How does an antibody grip a surface where greasy side chains sit among amides and charges? It has to cover the former without stranding the latter away from water. That is the problem posed by this site on a putative phage protein from Lauvirus lau218. All the structures and binding effects here are computed, and none is measured.

Target sequence: MTKTILKSNVVSFLENQKNNFTLNFFKKNGERRSIFANFNTPYLSIGSLANPHIIVNSIIDDGIRSVNVNTIDTFSIGNTAYRVI

Starting antibody Fv: VH: QVQLVQSGAEVKKPGASVKVSCRASGYTFTDTVASWVRQAPGQGLEWMGWIIADLELADYSQKLQGRVTMTTDTSTNTVYMELRTLQSDDTAVYYCARHSIKKKKKKDDYGLKVWGQGTTVTVSS VL: DVVMTQSPLSLPVTLGQPASISCRSSQSVLNAQGNNWLNWFQQGPGQSPRRLIYKASNRSSGVPDRFSGSGSGTDFTLKISRVEAEDVGVYYCMQLLKSPWTFGGGTKVEIK

A model of the two together, with the target as the first chain:
Amino acid sequence: MTKTILKSNVVSFLENQKNNFTLNFFKKNGERRSIFANFNTPYLSIGSLANPHIIVNSIIDDGIRSVNVNTIDTFSIGNTAYRVI
Amino acid sequence: QVQLVQSGAEVKKPGASVKVSCRASGYTFTDTVASWVRQAPGQGLEWMGWIIADLELADYSQKLQGRVTMTTDTSTNTVYMELRTLQSDDTAVYYCARHSIKKKKKKDDYGLKVWGQGTTVTVSS
Amino acid sequence: DVVMTQSPLSLPVTLGQPASISCRSSQSVLNAQGNNWLNWFQQGPGQSPRRLIYKASNRSSGVPDRFSGSGSGTDFTLKISRVEAEDVGVYYCMQLLKSPWTFGGGTKVEIK
């Protein structure tokens, strides 16, 4: 099942999830990356309004990872996929 | 074993700035977080902020926002904390602390595991 | 800001007897994943702080098993089952869920 979500709601939605999620986003170099992650970290979203970041616990990377919120195009939780609009 | 070695004691006048260094040995700051915590004489601990060393992303205590800057130098494995516009109530011991995140072993071990020896900053007129 | 309140402020103890320190937060420190982001530290006289407990109940490496942490949400306890001379110092709880991260006011443990 695929749903849509406004970009402005992505962080608040993900921060409230108990389950791990898959994030798909773009790196600075334009490469699309997929990670499996959760918010089981003590770090909060940081950065400028133009370049906001979230800090997630990346299971794939075995550690924390910073993700530019503006580059997240899709994510999924369980059987539900979300497209960021 | 990781050790955090801080720069030496500083004596400053009100209005000056101080920059304290914290160098890690045994490990790098890559993919780790450093926090700064201070302790005024006879008082408790106060968190100042954290920085992710290799990303230069930081979060500062709102109380200190605008006066504090944390930076890194990855070539020397060092984190810096600069506090500007010093006042007498900034007199304290300043500690750096590393969060225990190990890349090769999964550990749910977050928050200020390894501490530096402290740097005394005295602000007096 | 999340206010962390410790009690007692001063705790004189007899060697070999148990000790208990309370920490209460003004807001829950339990995250969506079920982890309590509450750490405990000990600071001996003239020393840097040392982390004892992370995430409410997990002992840090090298911490003796006489130290234990418990509690959830807003109410937390650090226990020392049998106090030893090296346990003197000031104990702090700290929440790491909400910025700014905040410490309790401290509990001074001394041998009477």

Numbering runs sequentially along each chain. H: marks the heavy chain, L: the light chain, and residues without a prefix belong to the target.

At the start, target P42 and Y43 lie against H:V33, H:W50, H:H99, L:W37, L:L96 and L:W101. CDR-L1 hydrogen-bonds to N40, while CDR-H2 meets I46, I55 and I64. Each mutant is compared with the parent sequence, the best design so far, which stays in place unless a mutant scores above it.

## Moving a tryptophan

What happens with H:L57→W/H:K106→V/L:W37→N? The mutant scores far below the parent sequence and has no reliable pose. In the parent, H:L57 meets I46 and H53, H:K106 grazes D62, and L:W37 covers N40, T41 and P42. Asparagine cannot supply that broad surface, a plausible cause, though the three effects are inseparable.

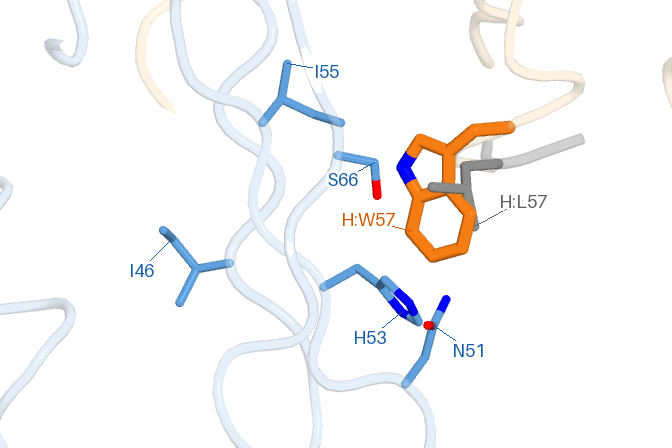
H:L57→W near I46, H53 and I55, with the old side chain gray, the new one orange and target residues blue. These views use one predicted model apiece and draw its polar contacts as dashes; the text goes by what most predictions agree on, which may be fewer bonds.

## Phenylalanine in CDR-H2

How does H:L57→F/H:D108→V fare? It scores level with the parent sequence. The ring keeps leucine's contacts with I46 and H53 and adds S66, so there seems to be room for it. Neither residue at H:108 steadily touches the target.

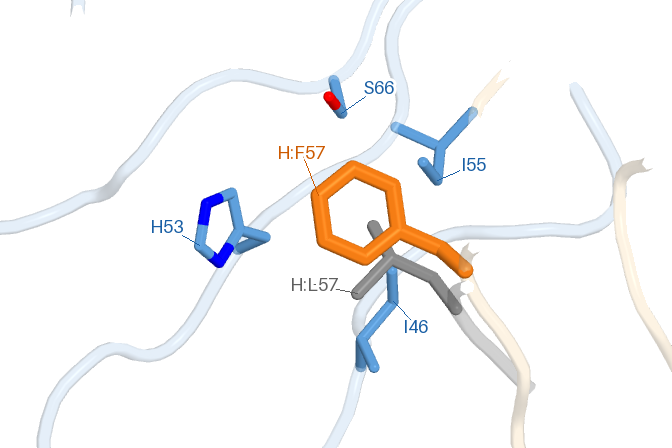
H:L57→F beside I46, H53, I55 and S66.

## Two aspartates

Does removing charge through H:D31→N/H:D59→T matter? The score hardly moves. H:31 loses a faint touch on I64, and H:59 goes from resting against I46 to brushing it and S45. Both contacts look peripheral.

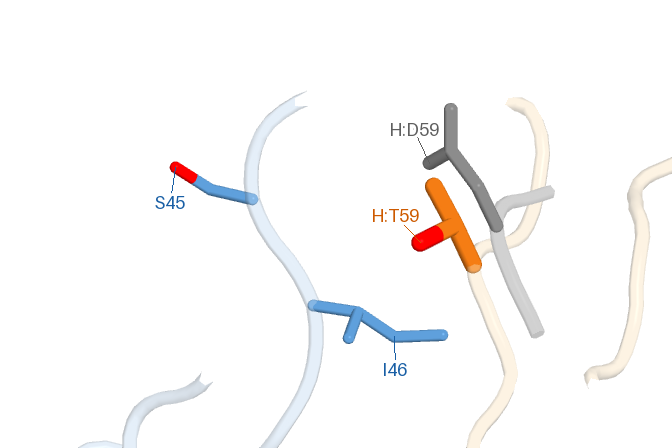
H:D59→T beside S45 and I46.

## Glycine and a branched side chain

What about H:D108→S/L:A32→G/L:L96→I? This mutant scores below the parent sequence, with an uncertain pose. H:D108 has no steady partner to lose, but glycine removes the methyl that meets N16, and isoleucine reshapes a side chain lying against P42. Either change could loosen the fit.

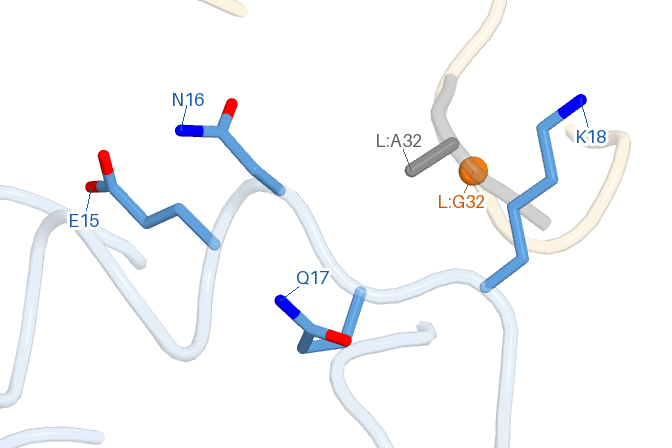
L:A32→G near E15, N16, Q17 and K18.

## Histidine beside a serine

Does H:L55→H/H:A58→L shift anything? Its score matches the parent's, more or less. Histidine lies against S66 as leucine does, and H:58 still only grazes I46. H:W50 and H:L57 pick up I55 without evident benefit.

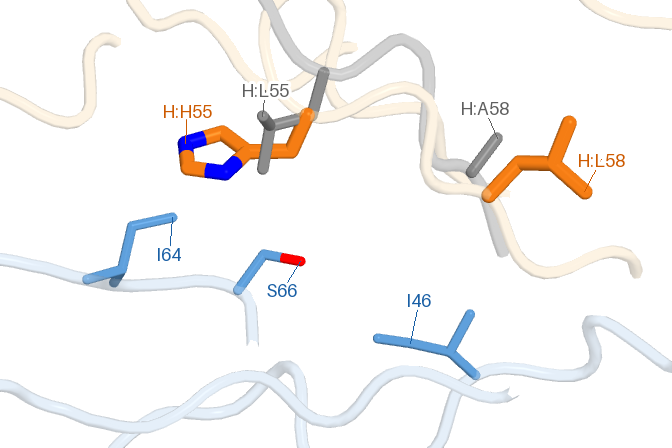
H:L55→H and H:A58→L near I46, I64 and S66.

## A hydroxyl and an amine

What follows from H:Y110→F/L:K55→Q? The mutant ties with the parent sequence. Either ring just brushes Y43, and L:55 gives up a marginal touch on N40. Neither polar group appears to do much in this pose.

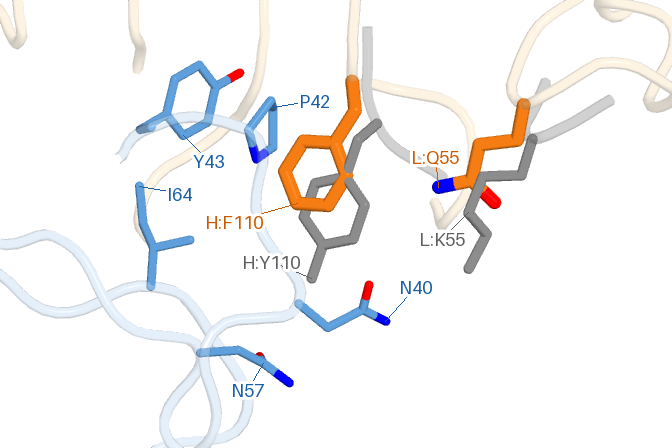
H:Y110→F and L:K55→Q near N40, P42, Y43 and N57.

## Reshaping nonpolar side chains

Where does H:D31→P/H:L55→I/H:L57→M land? It scores about even with the parent sequence. H:31 leaves I64, H:55 eases off S66, and H:57 keeps H53 but drops I46. Meanwhile H:Y110 reaches I64 and hydrogen-bonds to N57, perhaps offsetting those losses.

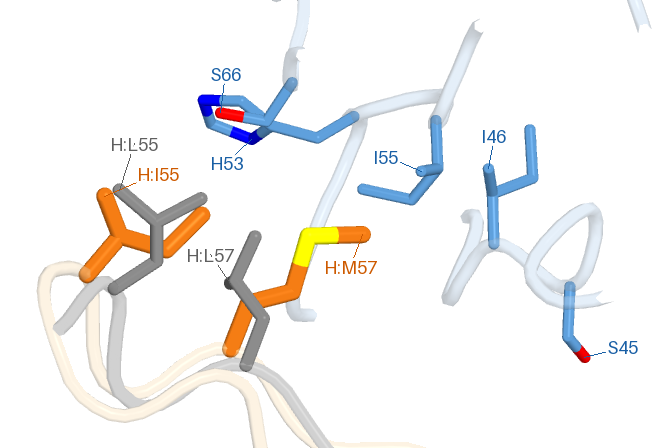
H:L57→M and H:L55→I near I46, H53, I55 and S66.

## Lysine near Y43

And H:D59→S/H:H99→K/H:D108→E? Again the score is essentially unchanged. H:59 leaves I46, H:E108 skims N40, and H:99 loses both its packing and its hydrogen bond with Y43. The histidine's bond thus seems dispensable here.

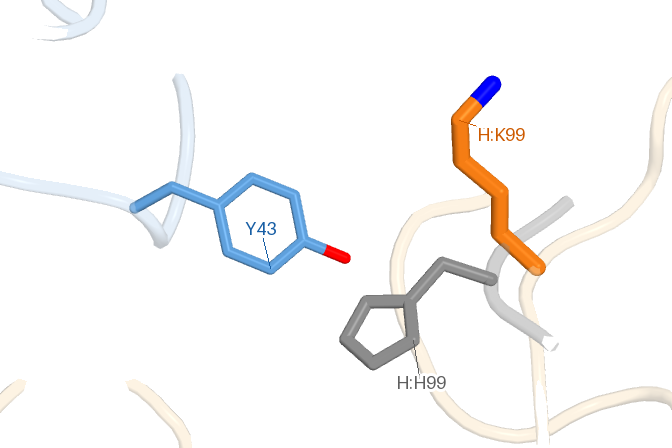
H:H99→K beside Y43.

## Tyrosines in CDR-H3

What does H:K103→Y/H:D108→Y do? It scores above the parent sequence and replaces it. Neither old residue holds a steady contact. Now H:Y103 forms a backbone-to-backbone hydrogen bond with D62, and H:Y108 lies against N40 and N57. H:Y110 gains T41, Y43 and a bond to N57, although L:N31 loses its bond to N40.

Tyrosine suits amide-rich surfaces, offering a flat face with a polar tip. The pair may help settle the loop against the target, but neither can be credited alone.

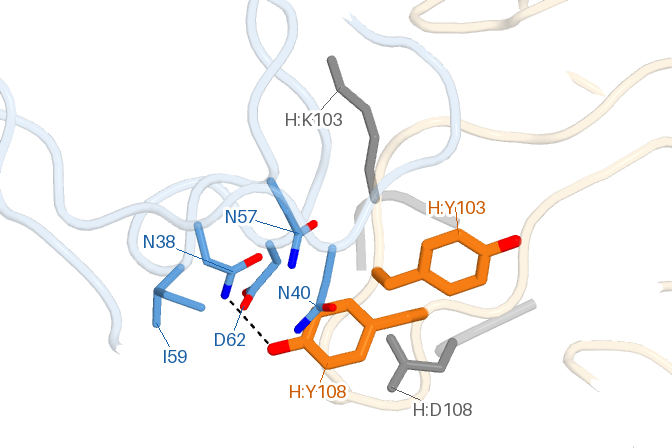
H:D108→Y and H:K103→Y near N40, N57 and D62.

## Three rings exchanged

How does H:Y103→R/H:Y108→V/H:Y110→I compare? It scores below the new parent sequence. H:103 loses its backbone bond to D62, and H:108 lets go of N40 and N57. H:110 keeps only P42, shedding T41, Y43, I64 and the N57 bond. The short, branched replacements probably cannot span what the rings cover.

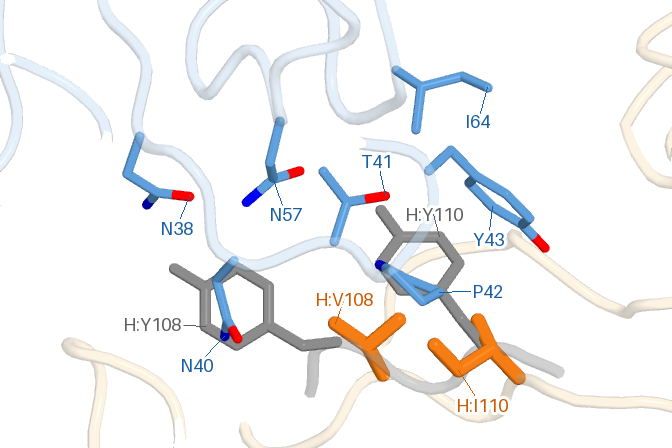
H:Y110→I and H:Y108→V near N40, P42, Y43, N57 and I64.

## An acid and a shorter amide

What comes of H:H99→D/L:Q33→N? The mutant scores above the parent sequence, and both substitutions carry forward. Histidine only grazes Y43 in this parent, whereas aspartate hydrogen-bonds to it; a carboxylate is a good acceptor for a tyrosine hydroxyl. L:N33 keeps N40 but surrenders F39 and backbone bonds to E15 and Q17.

Elsewhere a few packing contacts go, while bonds form from H:K102 to the D61 backbone, H:Y103 to N57 and L:N31 to N40. The gain may come from this wider network.

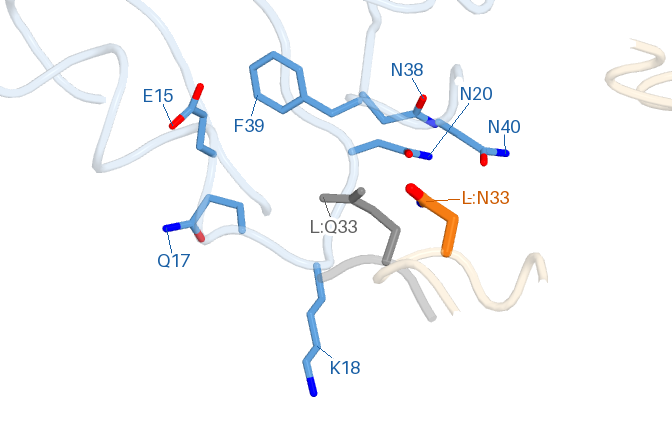
L:Q33→N near E15, Q17, F39 and N40.

## Two isoleucines

What is the effect of H:I52→F/H:I101→T? The score falls below the parent's. Phenylalanine adds I64 and S66 to isoleucine's contact with I55, but H:101 loses its packing and backbone bond with I64. The H:K102 bond to D61 and H:Y103 bond to N57 also vanish, suggesting that CDR-H3 is displaced.

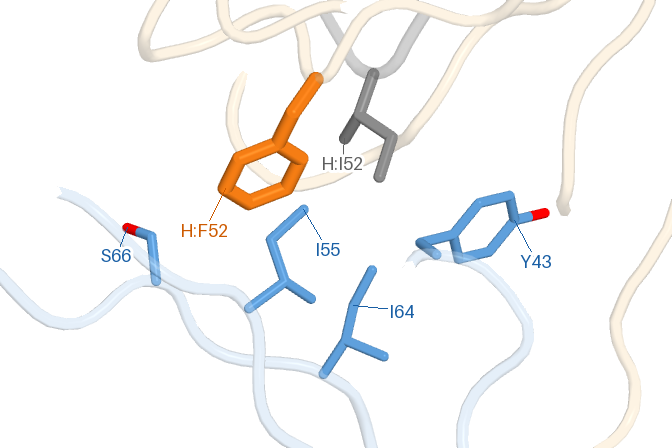
H:I52→F among Y43, I55, I64 and S66.

## Aliphatic for aromatic

How does H:Y108→L/L:W37→L/L:W101→V turn out? It scores far below the parent sequence, and no dependable pose emerges. In the parent these three rings together cover N40 through Y43, with both tryptophans on P42. Proline stacks well against aromatic faces, which smaller aliphatic groups presumably cannot replace.

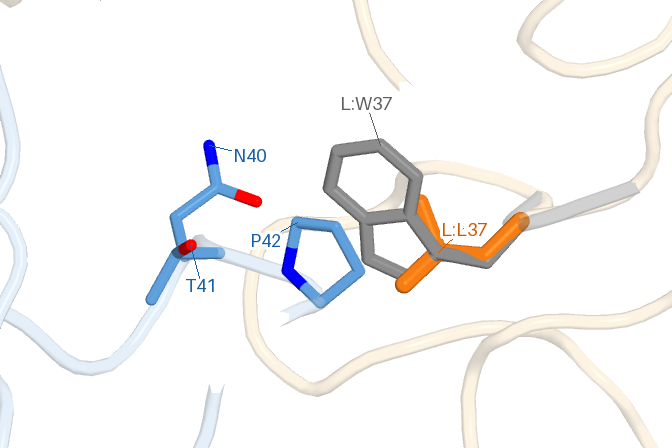
L:W37→L beside N40, T41 and P42, with the mutant laid onto the parent's pose.

## Around P42 and Y43

What about H:V33→W/L:L96→K? This one also scores far below the parent sequence, its pose unresolved. The original valine touches Y43 and the leucine P42. Tryptophan may crowd the former, and lysine may bury a charge beside the latter.

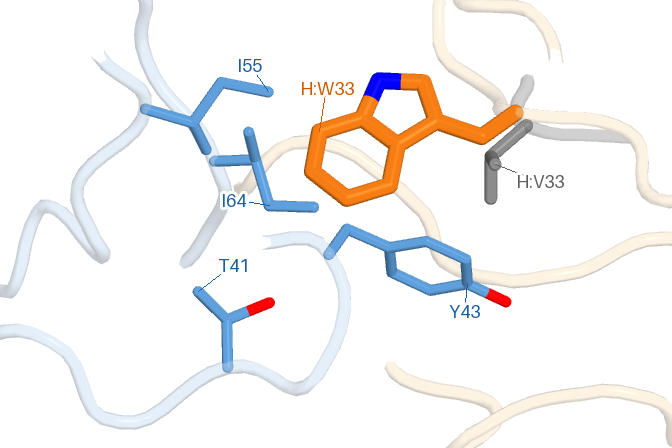
H:V33→W near T41, Y43, I55 and I64, with the mutant laid onto the parent's pose.

## Redistributing bulk

Where does H:L57→A/L:A32→L/L:N33→Q stand? It scores above the parent sequence and takes over. H:A57 still touches I55. L:L32 spreads across N16, Q17 and K18, where alanine reaches only K18, and the restored L:Q33 adds N38 to N40.

H:I52 now meets Y43, and H:L55 gains I64 and R65. A smaller H:57 may let CDR-H2 sit closer while leucine covers the carbon portions of polar residues, though their shares are unknown.

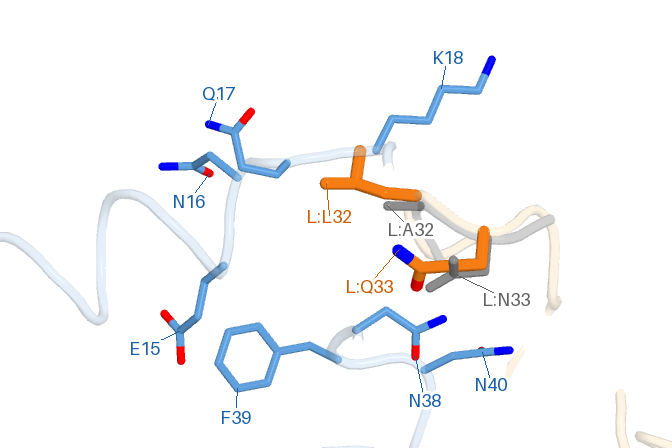
L:N33→Q and L:A32→L near N16, Q17, K18, N38 and N40.

## Larger residues in CDR-H2

What does H:I52→F/H:A57→L/L:K98→R bring? It scores below the parent sequence. H:52 trades Y43 for I55 and I64, H:57 adds S45, and L:98 stays clear of the target. H:L55 loses I55, I64 and R65, so the added bulk seems to displace a neighbor.

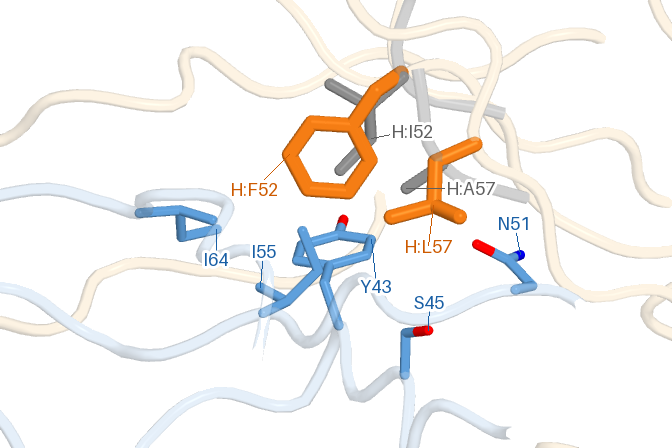
H:I52→F and H:A57→L near Y43, S45, I55 and I64.

## The same pair on another parent

Does H:I52→F/H:I101→T behave differently now? Once more it scores below the parent sequence. H:F52 leaves Y43 for I55, I64 and S66, while H:T101 keeps the backbone bond to I64 but loses the packing. H:L55 loses I64 and R65, and H:Y103 its bond to N57. Phenylalanine is common to three mutants that fall short, which makes it a suspect, but it is never tested alone.

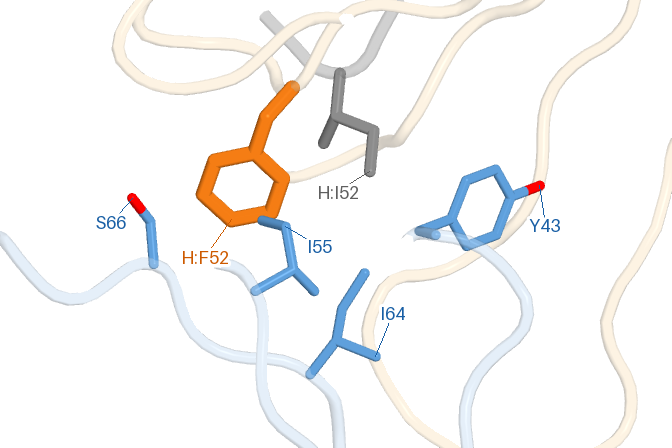
H:I52→F among Y43, I55, I64 and S66.

## Tyrosine, arginine and isoleucine

How does H:L55→Y/L:Q33→R/L:L96→I fare? It scores below the parent sequence. All three positions keep their partners, tyrosine adds a hydrogen bond to the I64 backbone, and arginine bonds to N20 and the K18 backbone. Only H:I52's contact with Y43 disappears, so the contacts do not readily explain the drop.

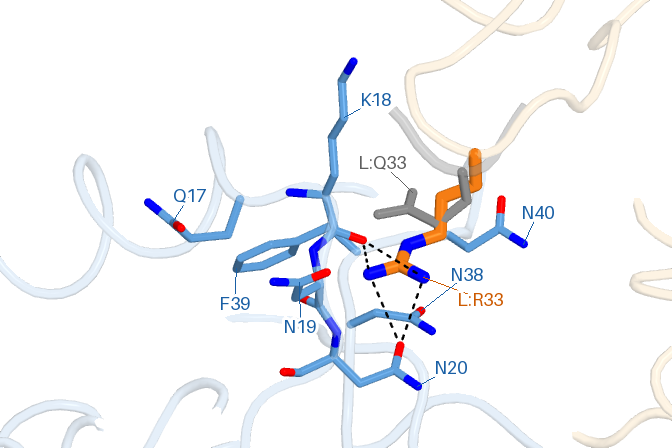
L:Q33→R near K18, N20, N38 and N40.

## What this target wants

The best design carries H:L57→A/H:H99→D/H:K103→Y/H:D108→Y/L:A32→L. It scores far above the start, with a moderately confident predicted interface.

Final sequence: VH: QVQLVQSGAEVKKPGASVKVSCRASGYTFTDTVASWVRQAPGQGLEWMGWIIADLEAADYSQKLQGRVTMTTDTSTNTVYMELRTLQSDDTAVYYCARDSIKYKKKKYDYGLKVWGQGTTVTVSS VL: DVVMTQSPLSLPVTLGQPASISCRSSQSVLNLQGNNWLNWFQQGPGQSPRRLIYKASNRSSGVPDRFSGSGSGTDFTLKISRVEAEDVGVYYCMQLLKSPWTFGGGTKVEIK

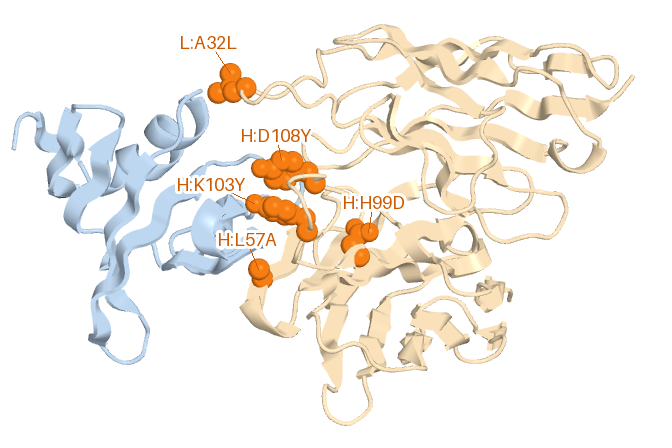
The whole final complex, with the target pale blue, the antibody pale orange and side chains that differ from the start as orange spheres.

The predictions favor a snug enclosure for P42 and Y43: aromatic faces at H:W50, H:Y110, L:W37 and L:W101, aliphatic side chains at H:V33, H:I52 and L:L96, and an acceptor at H:D99 for the tyrosine hydroxyl.

They also favor CDR-H3 running along target D61 to I64, with backbone bonds from H:I101 and H:Y103, a nonpolar H:101 against I64, and H:Y103 bonding to N57. H:Y108 belongs to the favored tyrosine pair, though it is not among the final pose's main contacts. N40 takes amide partners at L:N31 and L:N35, and L:L32 covers N16 to K18. In CDR-H2, H:L55 covers I55 and I64 beside a small H:A57, and H:E56 forms a salt bridge with K28.

Since every mutant combines substitutions, the warnings apply to combinations. The predictions disfavor those that strip rings from the N40 to Y43 loop, put bulk at H:33 or H:52, or replace L:L96. Extra hydrogen bonds alone do not guarantee stronger predicted binding.